Two Helices on a Response Regulator: A Study in Molecular Recognition

The surface covered here is mostly helical. Small and greasy side chains, with a methionine and a tryptophan among them, form its middle, while a strand edge and several loops bring polar groups and charges to its rim. It belongs to a two-component system response regulator from a Verrucomicrobiota bacterium; such proteins typically act in bacterial signaling. The binder is a minibinder of 79 residues that meets this surface with two helices, called helix 1 and helix 2. Everything reported below, structures and outcomes alike, is a plausible prediction from a structural model, and none of it has been verified by experiment.

Target sequence: MKGASNSKPMRRHGGSGGARAIPAPGPVVLHIDDDPNDSELFRAAIQQAQLNFDLQSVNSGEHAIDYLNGSGQYQDRERYPLPSLILLDLKMPRANGLEVLKWIRTKCGSAKVPVVMLSGSELKDDMQSAYAHGADSYVIKPLGFAALVELVKSLNMAWLLPAAACRREAGLPRGA
Starting binder sequence: QLEALLEAIYEEFQEIFMEIMEALFEEFEEVEEENGEDNEEVAEEIREGRREFAQIFIELFQAYLRIKERMREEERKRQ

Predicted structure:
Amino acid sequence: MKGASNSKPMRRHGGSGGARAIPAPGPVVLHIDDDPNDSELFRAAIQQAQLNFDLQSVNSGEHAIDYLNGSGQYQDRERYPLPSLILLDLKMPRANGLEVLKWIRTKCGSAKVPVVMLSGSELKDDMQSAYAHGADSYVIKPLGFAALVELVKSLNMAWLLPAAACRREAGLPRGA
Amino acid sequence: QLEALLEAIYEEFQEIFMEIMEALFEEFEEVEEENGEDNEEVAEEIREGRREFAQIFIELFQAYLRIKERMREEERKRQ
């Protein structure tokens, strides 16, 4: 089947009226980071950038693997949809981000999903190791909230391709 | 001011990048609309091209941030 059928219920687009309609679901971003403050900062940056990401957060490598496998508590794909982008913290106290990345690239059915590594490290060895394990980007965690807002905008432009989606949400036909 | 010029140049780069990505996206849609039978190989090639451009864009974004931080640090040192 071509999969062009629009069998899903249409959601209304509510730009200014906020309380009346739930916007169409945005792209799913899976943030793998054991620090809940980082997840809250990303959520705030997404809101400030006026992006409609569905930010899913897991706090360990084990939970990330369960999420991507759809096992354990993550079996319901309506509640835990598969991501279009993975943000993976390189250094988590209980799990090595490189081990999670290796698992994603070798054993996960979502091996094609872009993975952006997030790190405080400017060391070449850390960056080279991430790319050697198949990271799509290596991002040094920006200092300051304004830079974080610009980062999420850049990730949206680079990996989630929102221009076509924005045009459809505004009701404009696709241009040639 | 030099920082404002750098920002303007970066904004033009963002526009060019989005035009390229939109063109790749429209080419993908045309391939699907024409015939879905054996277009998975072409769709995969288009997807890989988009991935490569995205990698470059993120690296340029980070270079832009580094340049801005150096300019601000040099300004602080001149007092």
């Amino acid at each position: 089947m071509k999969g062009a059928s629009n069998s899903k219920p249409m959601r209304r687009h509510g730009g200014s009226g906020g309380a009346r309609a739930i916007p169409a679901p945005g792209p799913v971003v899976l943030h793998i980071d054991d620090d809940p403050n980082d997840s809250e900062l990303f959520r705030a940056a997404i809101q400030q950038a006026q992006l409609n990401f569905d930010l899913q957060s897991v706090n360990s490598g084990e939970h990330a693997i369960d999420y991507l496998n759809g096992s354990g508590q993550y079996q319901d794909r309506e509640r835990y949809p598969l991501p279009s982008l993975i943000l993976l913290d390189l250094k988590m106290p209980r799990a090595n981000g490189l081990e999670v990345l290796k698992w994603i690239r070798t054993k996960c059915g979502s091996a094609k999903v872009p993975v952006v590594m997030l790190s405080g490290s400017e060391l070449k060895d850390d960056m080279q190791s991430a790319y050697a394990h198949g990271a799509d980007s290596y991002v040094i965690k920006p200092l300051g909230f304004a830079a974080l807002v610009e980062l999420v905008k850049s990730l949206n432009m680079a990996w989630l391709l929102p221009a076509a989606a924005c045009r459809r949400e505004a009701g404009l036909p696709r241009g040639a | 001011q030099l920082e404002a010029l750098l920002e303007a140049i970066y904004e033009e780069f963002q526009e060019i990048f989005m035009e390229i990505m939109e063109a790749l996206f429209e080419e993908f849609e045309e391939v699907e609309e024409e015939n879905g039978e054996d277009n998975e190989e072409v769709a995969e090639e288009i997807r890989e091209g988009r991935r490569e451009f995205a990698q470059i864009f993120i690296e340029l974004f980070q270079a832009y941030l580094r340049i801005k931080e150096r300019m601000r640090e040099e300004e602080r040192k001149r007092q």

In the starting design, helix 1 lays Gln14 and Met18 against the target's Met157, and Phe17 against its Ala158. Helix 2 sets Phe57, Ile58 and Phe61 along the target's stretch from Glu150 to Ala158. Charged pairs sit at the edges: binder Glu29 with target Arg168, and binder Glu44 with target Lys112. Each round alters one or two binder residues in the parent, the best design so far, and a change is kept only if the model prefers the result. The reader may like to guess each outcome before reading on.

Round 1. The change is Phe61Tyr, on helix 2. In the parent, here the starting design, Phe61 lies against the target's Glu150, Leu151 and Ser154. The variant scores far below the parent, which stays in place. The model finds no reliable placement for it, so there are no new contacts to read. Tyrosine keeps the aromatic ring but adds a polar hydroxyl, which may be poorly suited to a spot beside Leu151.

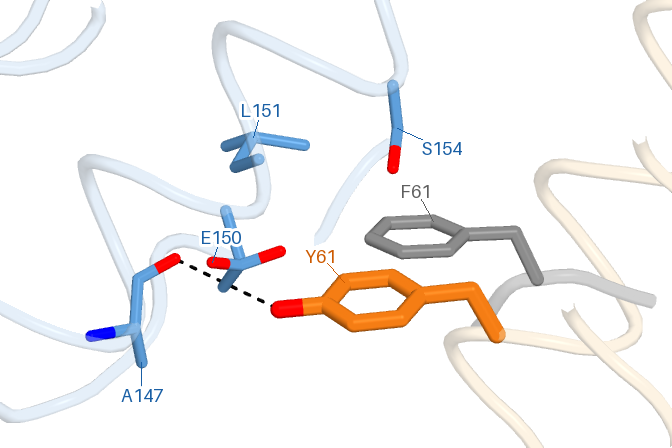
Close-up of Phe61Tyr, with the old side chain in gray, the new one in orange and the target's Ala147, Glu150, Leu151 and Ser154 in blue. In every panel, a dashed line is a polar contact in that particular model; the text goes by what most predictions agree on, which may be fewer bonds.

Round 2. The changes are Glu29Asp/Arg50Leu. Glu29, on helix 1, forms a salt bridge with the target's Arg168; Arg50, on helix 2, only grazes the target's Leu161. The pair is far less likely to bind, by the model, and the parent is kept. Again no dependable pose emerges. Aspartate keeps the negative charge on a shorter side chain, and leucine removes a positive charge, so either change could contribute; the round cannot separate them.

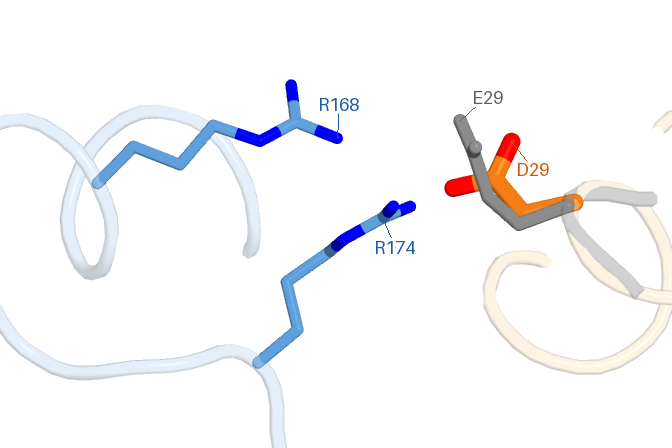
Close-up of Glu29Asp, laid onto the earlier design's pose, with the target's Arg168 and Arg174.

Round 3. The changes are Met18Gln/Ala54Ser. Met18, on helix 1, rests on the target's Met157, and Ala54, on helix 2, rests on its Ala158 and Trp159. Together they outperform the parent in silico, and both are carried forward. Gln18 now makes only slight contact with Met157 and Leu161. Ser54 keeps its neighbors and adds a hydrogen bond to the backbone of Ala158. Elsewhere, binder Tyr10 hydrogen-bonds to the target's Ser154, and Phe25 reaches Pro162. The small, polar serine probably helps by adding a hydrogen bond without adding much bulk, but the share due to each change is unknown.

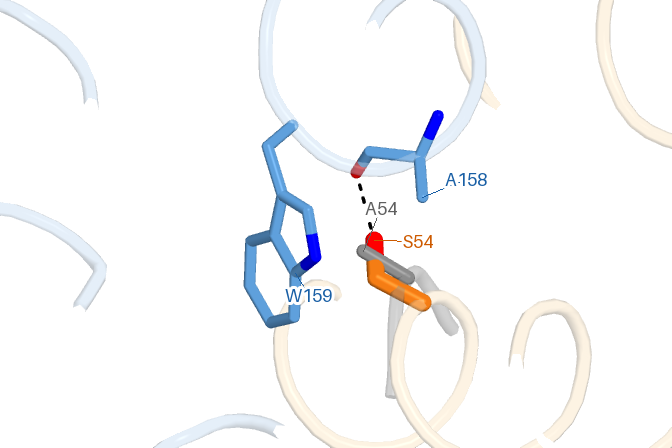
Close-up of Ala54Ser, with the target's Ala158 and Trp159.

Round 4. The changes are Gln18Ala/Phe61Asn. Gln18 has its light contact with the target's Met157 and Leu161, while Phe61 still covers Glu150, Leu151 and Ser154. The double variant is computed to be strongly unfavorable, and the parent stands. No trustworthy pose is available. Asparagine is smaller than phenylalanine and polar, so losing greasy contact with Leu151 is a likely part of the problem, though the alanine at 18 may also matter.

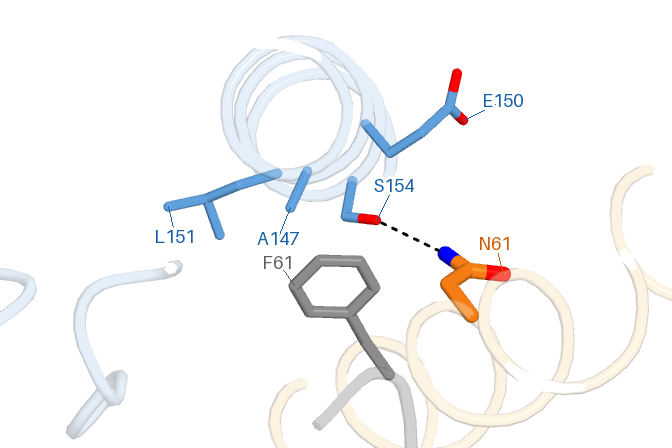
Close-up of Phe61Asn, with the target's Ala147, Glu150, Leu151 and Ser154.

Round 5. The changes are Ile58Gln/Phe61Leu, one helical turn apart on helix 2. Ile58 touches the target's Ser154, Leu155 and Ala158; Phe61 touches Glu150, Leu151 and Ser154. The pair is predicted to weaken binding, and the parent is retained. The binder shifts on the surface. Gln58 now meets Val139, and Leu61 keeps only Leu151. Binder Met21 gains Trp159 and Pro162, and Glu22 gains Pro162, but Tyr10 loses its hydrogen bond to Ser154, Phe17 its contact with Met157, and Arg51 its salt bridge with Asp136. A polar glutamine in place of a greasy isoleucine may be part of the cost, but the two changes are not separated.

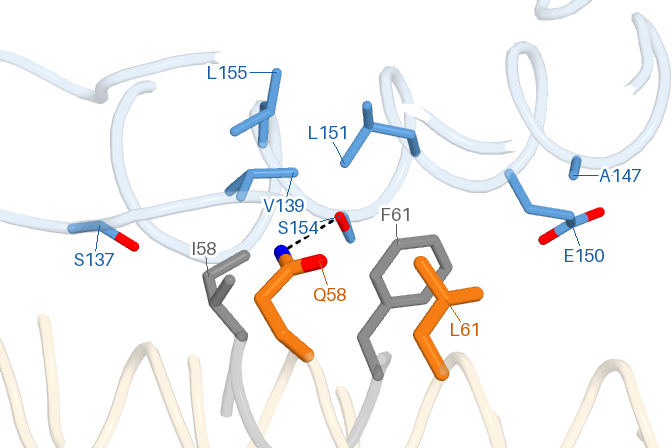
Close-up of Ile58Gln/Phe61Leu, with the target's Ser137, Val139, Ala147, Glu150, Leu151, Ser154 and Leu155.

Round 6. The changes are Glu30Asp/Phe61His. Glu30, on helix 1, has no lasting contact with the target, whereas Phe61 has its usual three: Glu150, Leu151 and Ser154. The variant underperforms the parent in silico by a wide margin and is dropped. The model offers no pose firm enough to interpret. Histidine is aromatic but more polar than phenylalanine, which may suit the neighborhood of Leu151 poorly; a contribution from Asp30 cannot be excluded.

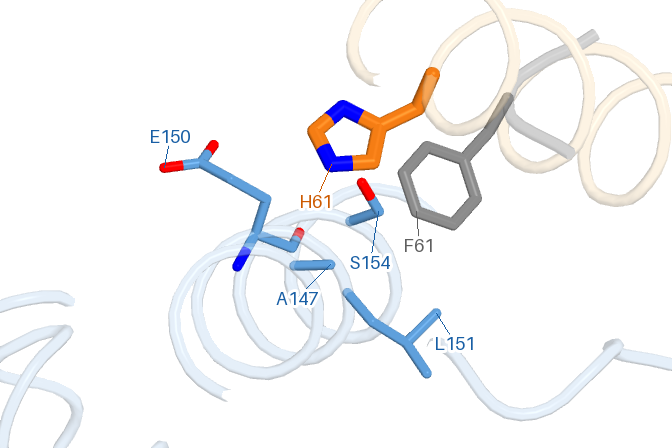
Close-up of Phe61His, with the target's Ala147, Glu150, Leu151 and Ser154.

Round 7. The changes are Arg51Lys/Phe61Ala, both on helix 2. Arg51 pairs with the target's Asp136 and lies on Trp159; Phe61 covers Glu150, Leu151 and Ser154. The result scores below the parent, which remains. Lys51 preserves both the salt bridge and the contact with Trp159, but Ala61 just brushes Ser154. Binder Leu65 moves onto Glu150, while Phe25 loses Pro162. The smaller side chain at 61 gives up contact, yet the pairing with Lys51 leaves the cause open.

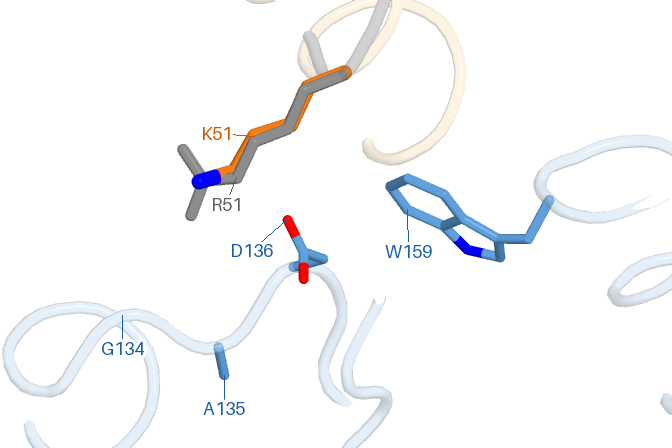
Close-up of Arg51Lys, with the target's Gly134, Ala135, Asp136 and Trp159.

Round 8. The change is Phe61Met, made alone. The phenylalanine it replaces sits against the target's Glu150, Leu151 and Ser154. The variant is less likely to bind, by the model, and the parent holds. Met61 still covers Leu151 and Ser154 but not Glu150. Binder Tyr10 and Gln14 both gain hydrogen bonds to Glu150, and Tyr10 also lies against it. The contacts do not clearly explain the loss; methionine is greasy too, but it lacks the aromatic ring.

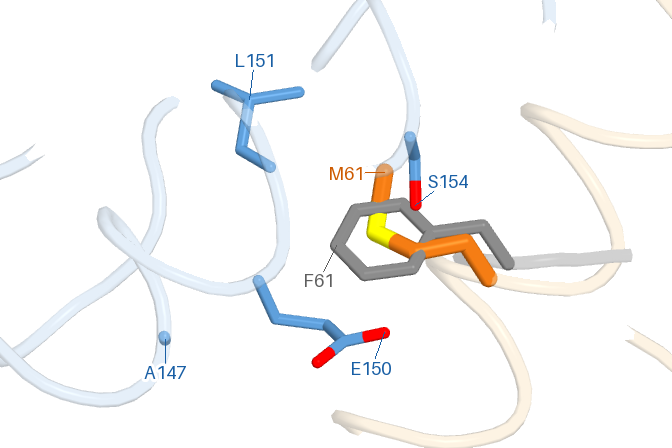
Close-up of Phe61Met, with the target's Ala147, Glu150, Leu151 and Ser154.

Round 9. The change is Phe61Leu, now without a partner. The old side chain has the same three target neighbors, Glu150, Leu151 and Ser154. It scores far below the parent and is not kept. No reliable pose is found, so the size of the drop goes unexplained, all the more because the same leucine appeared in round 5 with a smaller loss. Leucine is greasy but smaller than phenylalanine and not aromatic.

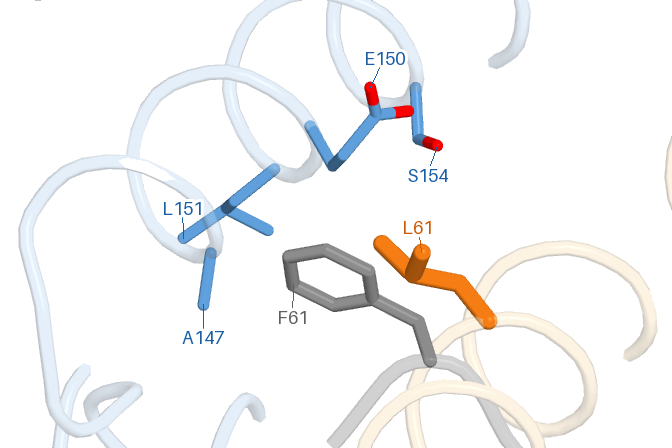
Close-up of Phe61Leu, with the target's Ala147, Glu150, Leu151 and Ser154.

Round 10. The change is Gln55Asn, on helix 2. Gln55 hydrogen-bonds to the backbone of the target's Asp136 and lies against Trp159. The variant is computed to be unfavorable, and the parent continues. Asn55 keeps the bond to Asp136 and adds one to Ser137, but no longer covers Trp159. Binder Glu40 gains a salt bridge with Lys112, while Phe17 loses Met157 and Ala158. The shorter side chain probably costs the contact with the tryptophan.

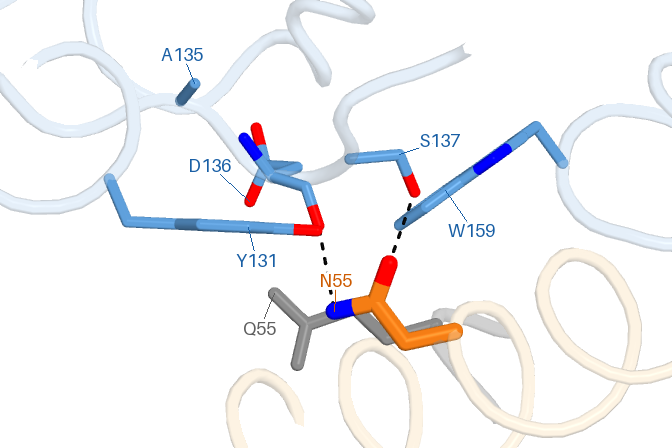
Close-up of Gln55Asn, with the target's Tyr131, Ala135, Asp136, Ser137 and Trp159.

Round 11. The changes are Gln14Tyr/Arg51His. Gln14, on helix 1, rests on the target's Met157; Arg51, on helix 2, pairs with Asp136 and lies on Trp159. Together they are predicted to weaken binding greatly, and the parent is unchanged. The model cannot place the variant with confidence. Histidine is shorter than arginine and often uncharged, so a weaker pairing with Asp136 is plausible, but the bulkier Tyr14 may be equally to blame.

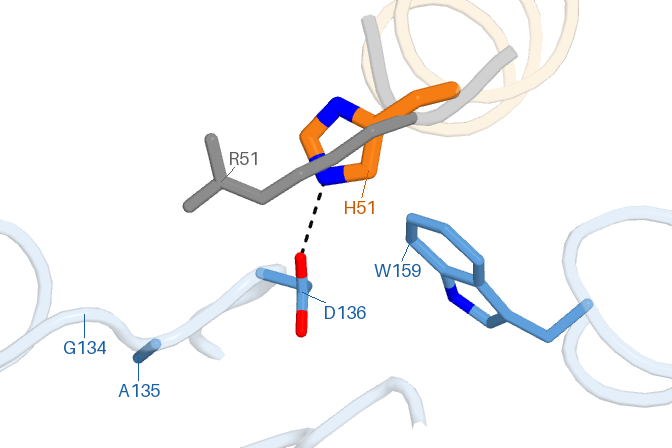
Close-up of Arg51His, with the target's Gly134, Ala135, Asp136 and Trp159.

Round 12. The change is Ile58Met, on helix 2. Ile58 lies among the target's Ser154, Leu155 and Ala158. The variant scores above the parent and replaces it, so Met58 is carried forward. Met58 keeps all three neighbors and adds Trp159, while Arg51 gives up its own contact with that tryptophan. The longer, flexible and still greasy side chain likely suits this patch by covering more of it.

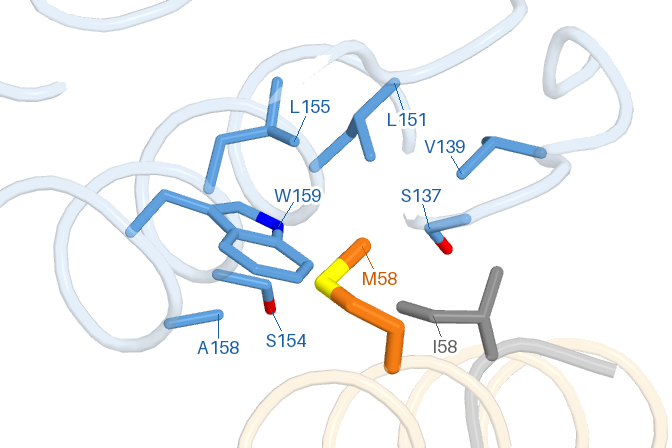
Close-up of Ile58Met, with the target's Ser137, Val139, Leu151, Ser154, Leu155, Ala158 and Trp159.

Round 13. The changes are Glu22Asn/Gln55Asn. Glu22, on helix 1, has no steady partner on the target; Gln55 hydrogen-bonds to the backbone of Asp136 and lies against that residue. The pair performs on a par with the parent in silico, and the parent is kept. The pose shifts. Asn22 remains without a steady contact, while Asn55 hydrogen-bonds to Tyr131 and Ser137 and touches both. In this parent Gln55 no longer covers Trp159, so the shorter side chain may have less to lose than in round 10.

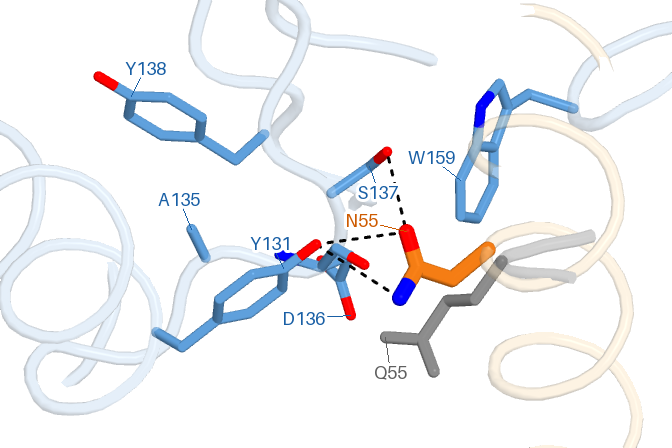
Close-up of Gln55Asn in the newer parent, with the target's Tyr131, Ala135, Asp136, Ser137, Tyr138 and Trp159.

Round 14. The changes are Glu29Arg/Phe61Ala. Glu29 no longer has a steady partner on the target, while Phe61 still covers Glu150, Leu151 and Ser154. The variant is about as likely to bind as the parent, by the model, and the parent stays. Arg29 also finds no steady contact, and Ala61 only skims Ser154. Binder Leu65 moves from Ala147 to Glu150. The contacts do not show why so large a trimming at 61 costs so little here; Leu65 may compensate in part, or Arg29 may help.

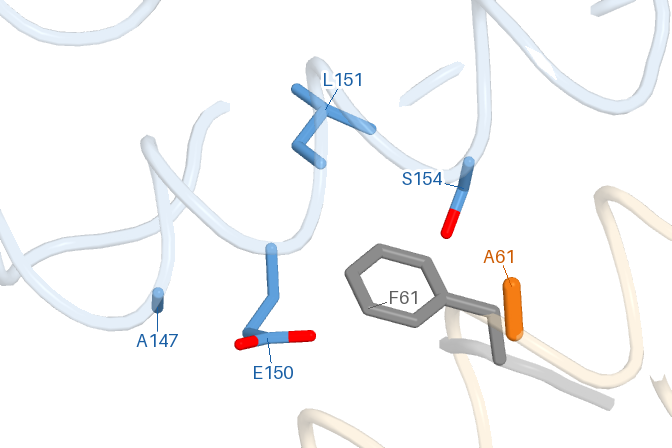
Close-up of Phe61Ala, with the target's Ala147, Glu150, Leu151 and Ser154.

Round 15. The changes are Glu22Asn/Glu27Leu, both on helix 1. Neither glutamate has a steady contact with the target. The pair is predicted to strengthen binding, and both changes are carried forward. Asn22 lightly touches Ala163, and Leu27 still has no steady partner. Nearby, binder Met21 gains Ala163 and Ala164, and Phe25 gains Ala163, while Tyr10 loses its hydrogen bond to Ser154. The added greasy contact from Met21 and Phe25 is a likely source of the gain, though which change brings it about is not isolated.

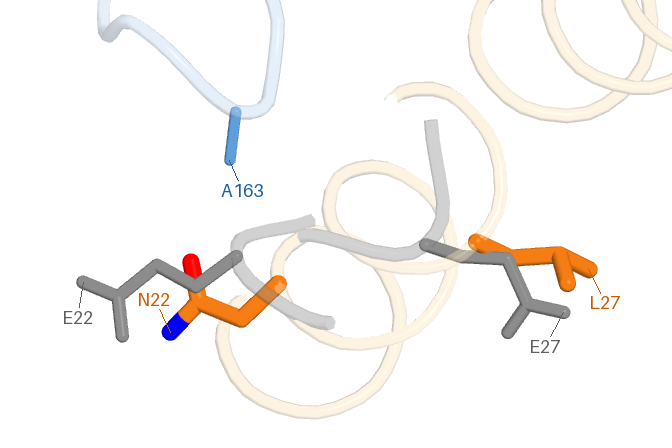
Close-up of Glu22Asn/Glu27Leu, with the target's Ala163.

Round 16. The changes are Asn22His/Phe61His. Asn22 has its faint contact with the target's Ala163, and Phe61 lies on Glu150, Leu151 and Ser154. The double variant is computed to be highly unfavorable, and the parent remains. The pose moves. His22 lies on Ala165 and Cys166, and His61 keeps Glu150 and Ser154 but not Leu151. Met21 loses Ala163 and Ala164, and Arg50 loses its hydrogen bond to the backbone of Ala163. Arg51 now bonds to the backbone of Lys112 but sits near the like-charged Arg105. The lost greasy contacts probably matter, whichever histidine is responsible.

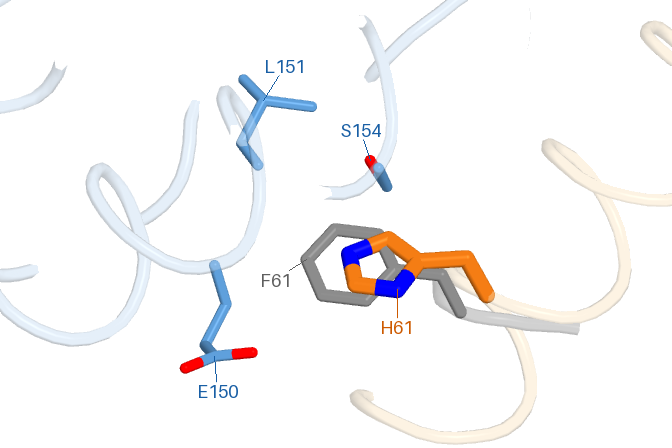
Close-up of Phe61His in the newer parent, with the target's Glu150, Leu151 and Ser154.

The best design overall is therefore the product of round 15. It carries Met18Gln, Glu22Asn, Glu27Leu, Ala54Ser and Ile58Met, and it scores far above the starting design.

Final binder sequence: QLEALLEAIYEEFQEIFQEIMNALFELFEEVEEENGEDNEEVAEEIREGRREFSQIFMELFQAYLRIKERMREEERKRQ

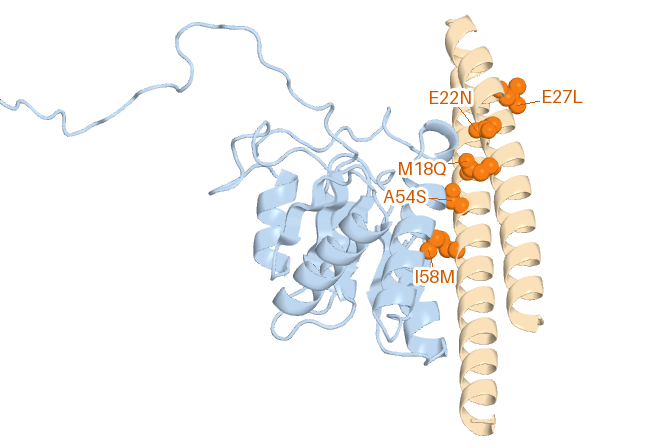
The whole final complex, with the target in pale blue, the binder in pale orange and the side chains that differ from the start as orange spheres.

What this target wants from a binder, as far as the predictions favor anything, is a greasy center with well-placed polar contacts around it. On helix 2, position 58 favors a long, flexible, greasy side chain: methionine reaches Ser154, Leu155, Ala158 and Trp159, whereas glutamine appeared only in a losing pair. Position 61 favors phenylalanine against Glu150, Leu151 and Ser154. Tyrosine, methionine and leucine each lower the prediction on their own, and asparagine and histidine do so in company. Alanine is the puzzle, since it loses beside Lys51 yet draws level beside Arg29 in a later parent.

Around that center, position 54 suits a small residue, and serine can bond to the backbone of Ala158, though its benefit was seen only together with Gln18. Position 55 favors glutamine, at least where it covers Trp159; asparagine was roughly neutral in a later pair. Arginine at 51 pairs with Asp136, and its replacements by lysine and histidine both came in losing pairs, so its importance is suspected rather than shown.

On helix 1, Phe17 serves Met157 and Ala158, while Met21 and Phe25 serve the stretch from Pro162 to Ala164. Removing the idle glutamates at 22 and 27 together seems to favor that contact. At the rim, opposite charges fit: Glu32 with Arg168, Glu44 with Lys112, and Lys68 with Glu150. The things to avoid, on these predictions, are polar replacements at 58 and 61, and changes that pull Met21 and Phe25 off their patch.